# Editing an antibody against a four-helix bundle protein

The target is a four-helix bundle protein: MNHADIEGMTNSRMTNDECQSAESPVYDLEERTAAFAETVIDFVLEIDRGPVTSPLISQLVRSATSVGANYCEADDAESKKDFRHKIGLCRKEARETKYWFRMVVRAMPETKKAARSLWKEANELHLIFSKIRCSCDKA

The starting antibody Fv, with heavy (HC) and light (LC) chains each numbered sequentially: VH: QVQLVQSGAEVKKPGSSVKVSCKASGYTDTGYPLSWVRQAPGQGLEWIGGISLLLNAINYNAKFQGRVTITVDKSTTTAYMELSSLRSEDTAVYFCARSILPGIPGGMDVWGQGTTVTVSS VL: DIQMTQSPSSLSASVGDRVTITCKASQSIKWRLAWYQQKPGKAPKFLIYAADDLDSGVPDRFSGSGSGTDFTLTISSLQPEDFATYFCQQYKRLPLTFGQGTKLEIK

Predicted structure:
Amino acid sequence: MNHADIEGMTNSRMTNDECQSAESPVYDLEERTAAFAETVIDFVLEIDRGPVTSPLISQLVRSATSVGANYCEADDAESKKDFRHKIGLCRKEARETKYWFRMVVRAMPETKKAARSLWKEANELHLIFSKIRCSCDKA
Amino acid sequence: QVQLVQSGAEVKKPGSSVKVSCKASGYTDTGYPLSWVRQAPGQGLEWIGGISLLLNAINYNAKFQGRVTITVDKSTTTAYMELSSLRSEDTAVYFCARSILPGIPGGMDVWGQGTTVTVSS
Amino acid sequence: DIQMTQSPSSLSASVGDRVTITCKASQSIKWRLAWYQQKPGKAPKFLIYAADDLDSGVPDRFSGSGSGTDFTLTISSLQPEDFATYFCQQYKRLPLTFGQGTKLEIK
Repeated sequence: MNHADIEGMTNSRMTNDECQSAESPVYDLEERTAAFAETVIDFVLEIDRGPVTSPLISQLVRSATSVGANYCEADDAESKKDFRHKIGLCRKEARETKYWFRMVVRAMPETKKAARSLWKEANELHLIFSKIRCSCDKA
Repeated sequence: QVQLVQSGAEVKKPGSSVKVSCKASGYTDTGYPLSWVRQAPGQGLEWIGGISLLLNAINYNAKFQGRVTITVDKSTTTAYMELSSLRSEDTAVYFCARSILPGIPGGMDVWGQGTTVTVSS
Repeated sequence: DIQMTQSPSSLSASVGDRVTITCKASQSIKWRLAWYQQKPGKAPKFLIYAADDLDSGVPDRFSGSGSGTDFTLTISSLQPEDFATYFCQQYKRLPLTFGQGTKLEIK
């Protein structure tokens, strides 16, 4: 999951001089959305479960992982219209993920600091997909 | 409306480096990937690499790996492409170009005017 | 890398003619193809994205079609300003790759 050793095979930050894998792009939205989902999974694995938190965690994980899942479908879309629709789903799930973070923090205030960092990433993803969708609507 | 304005023509000796600038005017959104593309005399277009500040990503064509560096100065909205260890075959017009879709390289709707780089002894 | 092959490499035509240029990808790029026009000494000009969507301000005599591996640019009635070199570009995968170009000359 968070294996720092895997990082040595691909350097996708602002210093991209490695061309080790030709199969996958070094850095793109597929990787960014996957990394986001992985970080959310790590976050929720540290939360104590109870009658209030278990349903919220379930919703948070579903929405966060769906962002990347829908992006994979968008990248594989057969047409621009299908691509636009799948990007719309990515946008919707990113927005919904922001909502579930708010709910989790209300239920467990001690998670606020970690959740805010992830909320910011969900918000950036929401903005990215909103821009892509708007660009697809332009003639 | 966005315009990309590039630095002027350069004449370089083999083995040296060139750094071409690309300044965005009217550019207020760093969400759109910027690519560098070159065209040797009488030849087609060749993608060198690109940068997406939105994704915090830089990608290079493997053909240029180890010789090219793309950077951005956000304070001046200027991108740079530096190509080192120049050879005569690097003689070309170098373009910067902006993608039409945020976060997705390619499909370039805005192009700079081009910078002629001549490598000769 | 995805190779893009244009046909023909050059073409002579008269004002008013219908012209068709094709572009073939070495593997499916779905709908992610762009077309550009380039005149000597100038930067490429964006014509079409997503295989068939005209950029704003492009005359409607230009049209694009195709999906998968086979794509076509059509100019329905050539005008004097259309004599140029045309390039296709795939943007499905990195590295971005262009066709070798089709030079359209006045007959």

All structures and binding effects here are computed predictions, not experimental measurements.

## Round 1

HC N56 grazes target M14 and Y27, and HC A57 grazes Y27. What do HC N56L and A57M do together?

The pair scores level with the parent sequence and is not kept. Neither new side chain can be placed reliably, so the contacts offer no explanation.

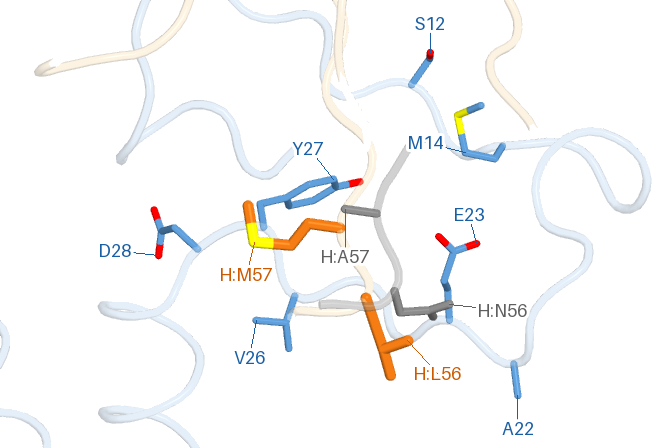
HC N56L and A57M near target M14 and Y27, with old side chains gray, new ones orange and target residues blue. Dashes in these pictures mark polar contacts in a single prediction; only those that persist from model to model count as bonds in the text.

## Round 2

HC I51 rests against target M14. How does HC I51M fare?

It is predicted to be tolerated, and the parent sequence stays. In a shifted pose, methionine only brushes M14, suggesting that this contact contributes little.

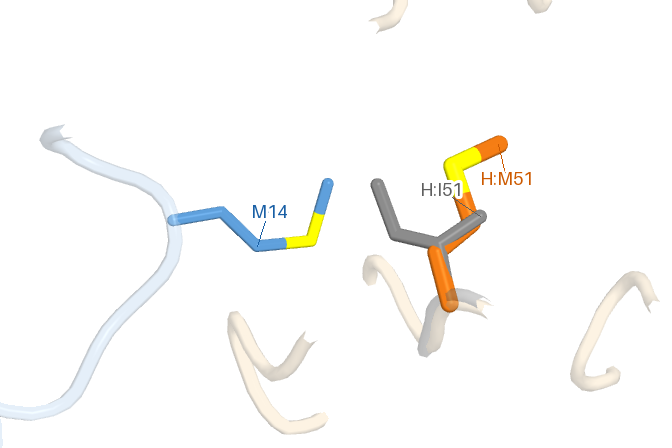
HC I51M near target M14, with the old binder overlaid on the new pose.

## Round 3

HC L54 touches target I128 and hydrogen-bonds through its backbone to target R32, while HC N56 makes only glancing contacts. What follows from HC L54I with N56R?

Predicted affinity is about unchanged, and neither edit is kept. Isoleucine preserves both leucine contacts. Arginine brings a positive charge close to target R32, with no evident net cost to the pair.

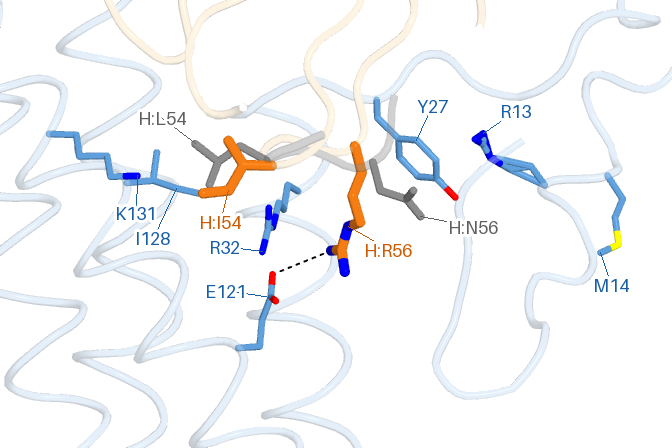
HC L54I and N56R near target R32 and I128.

## Round 4

HC L55 lies against target L29, and HC N59 skims target V26. What is the effect of HC L55I with N59H?

The pair scores far above the parent sequence and replaces it. As the pose shifts, isoleucine reaches both L29 and I128 in the target's helices, and histidine settles against V26. The branched isoleucine may fit this hydrophobic patch better, but this round alone cannot divide the credit.

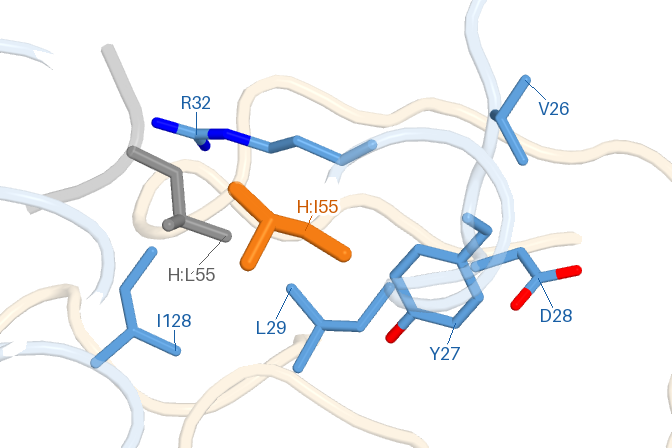
HC L55I near target L29 and I128.

## Round 5

HC H59 leans on target V26. What happens when HC H59N restores asparagine?

The edit is expected to enhance affinity greatly and is carried forward. Asparagine lies against target Y27 and hydrogen-bonds to its backbone, while HC N56 gains bonds to the backbone of target S24 and V26. Small amides appear to suit this loop.

The parent sequence now differs from the start only by HC L55I, which therefore accounts for the net gain.

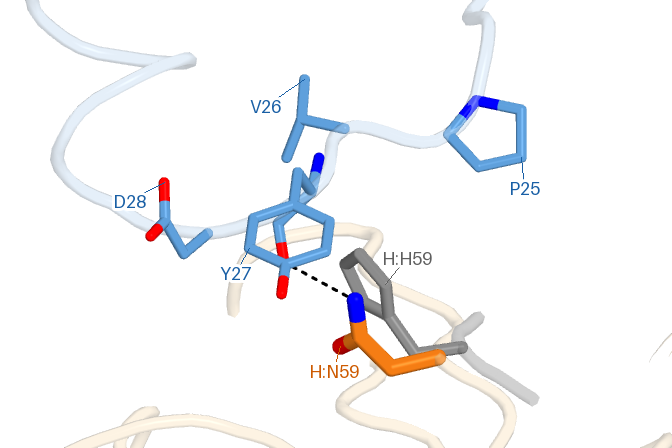
HC H59N near target V26 and Y27.

## Round 6

HC N56 now hydrogen-bonds to the backbone of target S24 and V26. How does HC N56G compare?

It scores far below the parent sequence and is dropped. Glycine only skims target S24 and R32, and HC A57 and N59 lose their hold on the target loop. Added flexibility may unsettle this stretch of CDR-H2. Position 56 probably tolerates edits in rounds 1 and 3 because its bonds are absent in the starting design.

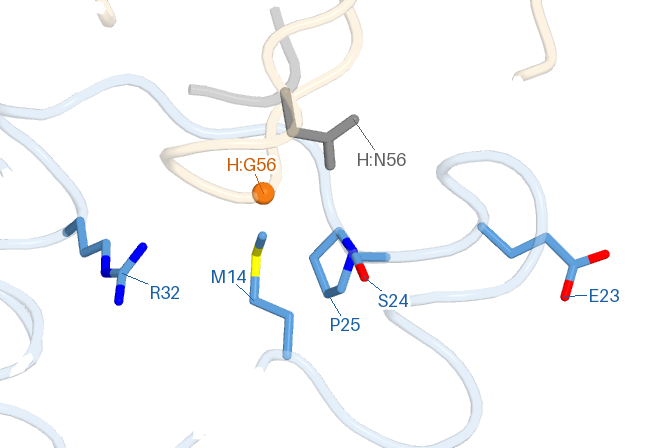
HC N56G near target S24 and R32.

## Round 7

HC I104, in CDR-H3, contacts target F83 and I132. What does HC I104L change?

The edit is predicted to be damaging and is not kept. Leucine retains I132 but trades F83 for target L29, and HC N56 loses its loop bonds. Since the two side chains are isomers, shape is the likely cause.

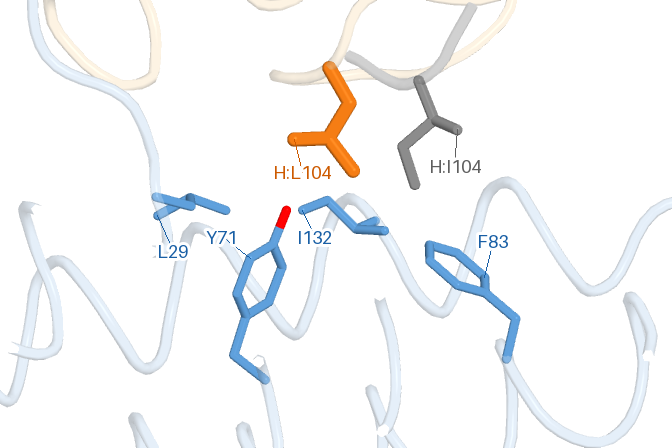
HC I104L among target L29, F83 and I132.

## Round 8

HC N59 touches target Y27 and bonds to its backbone. Where does HC N59I rank?

It scores far below the parent sequence, which stays. Isoleucine contacts target V26 and Y27, but its side chain cannot hydrogen-bond, and the HC N56 loop bonds also disappear. Together with the histidine result, this suggests that a well-placed amide matters more here than hydrophobic contact.

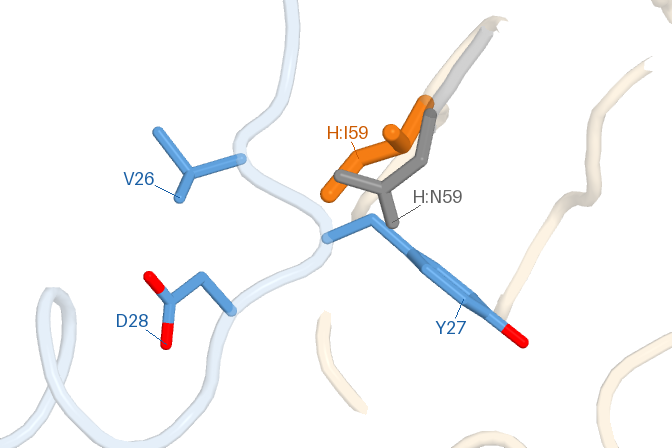
HC N59I near target V26 and Y27, with the old binder overlaid on the new pose.

## Round 9

LC W31, in CDR-L1, covers target E78, S79, K80 and F83 and bonds to the backbone of A77 and S79. What comes of LC W31F?

The swap is predicted to be tolerated but is not adopted. Phenylalanine covers much the same surface without the hydrogen bonds, so the aromatic ring probably supplies most of what this position needs.

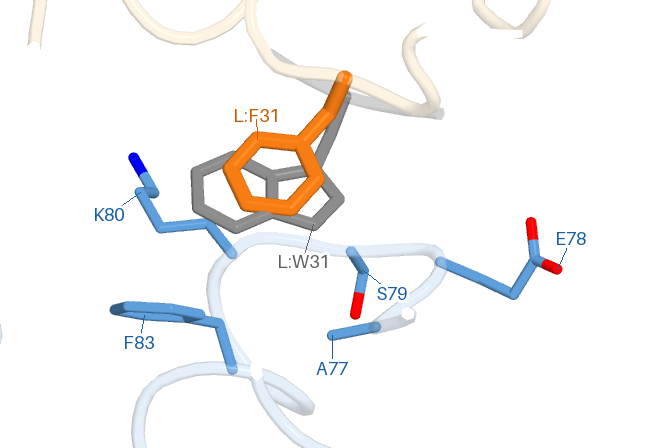
LC W31F beside target A77 through K80 and F83.

## Round 10

HC I55 contacts target D28, L29 and I128, with a backbone bond to target R32, while LC W31 covers the target loop around S79. How do HC I55M and LC W31E fare together?

They are expected to reduce affinity sharply, and both are discarded. In a different pose, methionine touches target Y27, L29 and I128, while glutamate sits near the similarly charged target D76. Repulsion, loss of the ring and altered shape at HC 55 could each contribute.

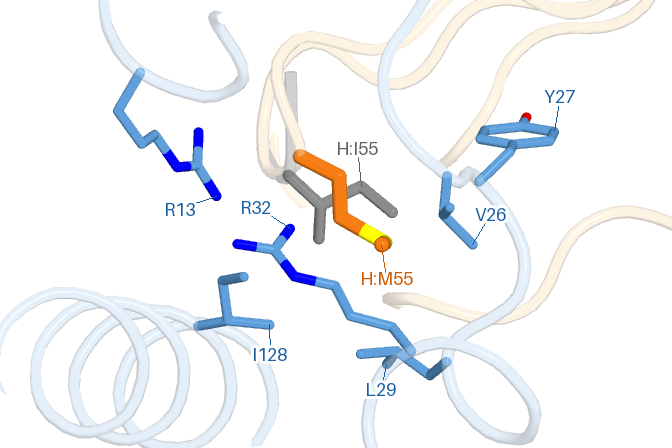
HC I55M near target Y27, L29 and I128, with the old binder overlaid on the new pose.

## Round 11

LC K30 forms salt bridges with target D76 and E78. What does LC K30N do?

The variant scores far below the parent sequence and is set aside. Asparagine still touches E78 and bonds to the backbone of target A77, but both salt bridges are gone. A neutral hydrogen bond seems a poor substitute for positive charge at this acidic loop.

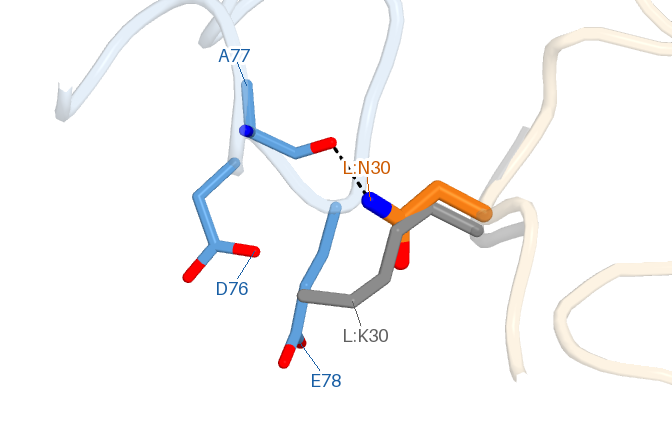
LC K30N near target D76, A77 and E78.

## Round 12

HC N56 bonds to the target backbone at S24 and V26. What is the result of HC N56D?

A large loss of affinity is predicted, so asparagine stays. Aspartate loses both bonds and only brushes target R32. Although similar in size, its side chain cannot donate a hydrogen bond, which is probably what the loop requires in this pose.

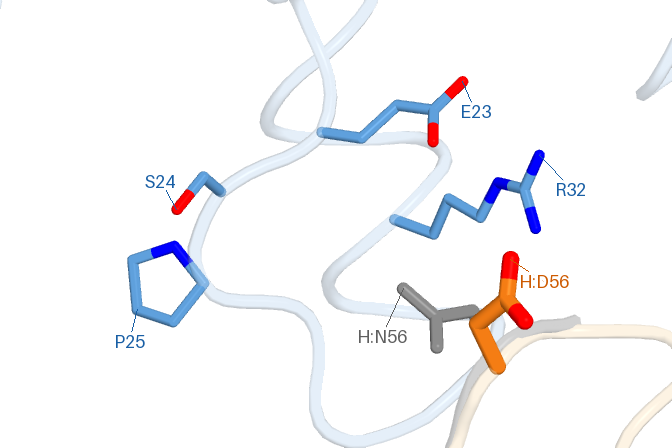
HC N56D near target S24 and R32.

## Round 13

HC P102 nestles against target K131, I132 and S135. How does HC P102D perform?

It scores below the parent sequence and is dropped. Aspartate touches K131 without a salt bridge and bonds through its backbone to S135, but loses I132. Proline's rigid, nonpolar ring likely fits this helix face better.

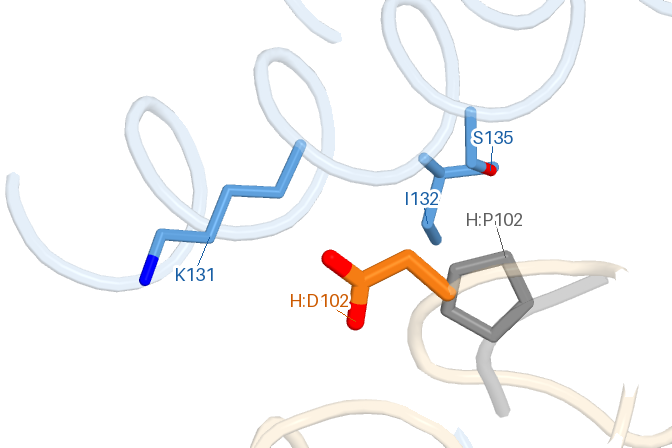
HC P102D near target K131, I132 and S135.

## Round 14

HC I100 has no consistent target contact, while LC K30 pairs with target D76 and E78. What happens with HC I100V plus LC K30D?

The combination is predicted to be severely damaging and is not kept. Valine grazes target S135, and aspartate puts negative charge beside E78. Given round 11, the charge reversal is the likelier cause, although neither edit is tested alone.

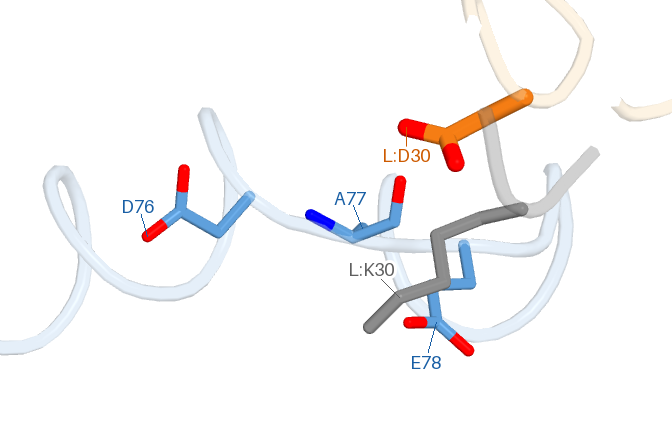
LC K30D near target D76 and E78.

## Round 15

HC G31, in CDR-H1, scarcely reaches target K131. What does HC G31D bring?

The edit is predicted to be advantageous and joins the parent sequence. Aspartate lies against K131 and forms a salt bridge, while HC D29 loses its own bridge to that lysine. Position 31 may simply be better placed to meet the charge.

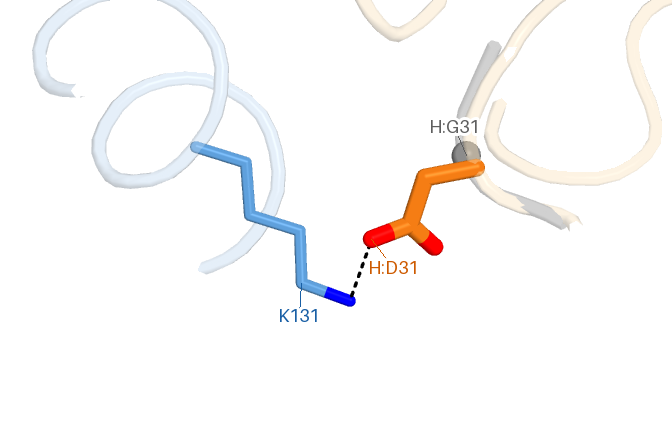
HC G31D beside target K131.

## What the predictions favor

The best design overall carries HC G31D and L55I and scores far above the start: VH: QVQLVQSGAEVKKPGSSVKVSCKASGYTDTDYPLSWVRQAPGQGLEWIGGISLLINAINYNAKFQGRVTITVDKSTTTAYMELSSLRSEDTAVYFCARSILPGIPGGMDVWGQGTTVTVSS VL: DIQMTQSPSSLSASVGDRVTITCKASQSIKWRLAWYQQKPGKAPKFLIYAADDLDSGVPDRFSGSGSGTDFTLTISSLQPEDFATYFCQQYKRLPLTFGQGTKLEIK

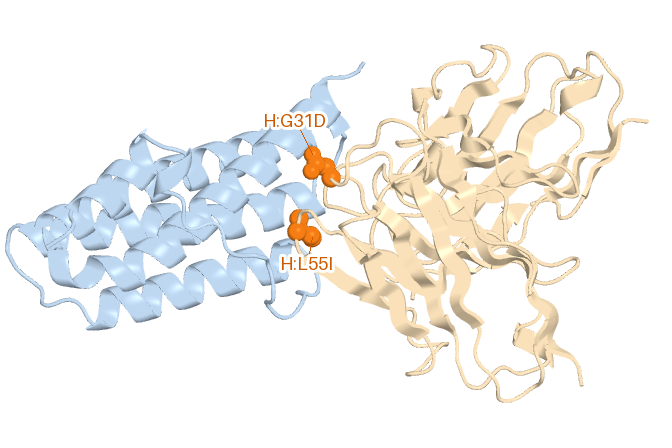
The final complex, with the target pale blue, the binder pale orange and side chains that differ from the start as orange spheres.

Against the target's helices, the predictions favor nonpolar side chains of particular shapes: HC I55 at L29 and I128, and HC P102 and I104 around I132. Along the target loop from E23 to Y27, they favor asparagines at HC 56 and 59 that bond to the backbone. LC 31 appears to want an aromatic ring, either tryptophan or phenylalanine.

Charges are best matched locally, with HC D31 facing target K131 and LC K30 facing target D76 and E78. The modelled salt bridges from LC R32 to target D75 and from LC D53 to target K80 fit this pattern, though no edit tests them.

The predictions argue against removing the positive charge at LC 30, replacing either loop-binding asparagine, or reshaping the CDR-H3 contacts. On evidence from paired edits only, acids at LC 30 and 31 are also best avoided.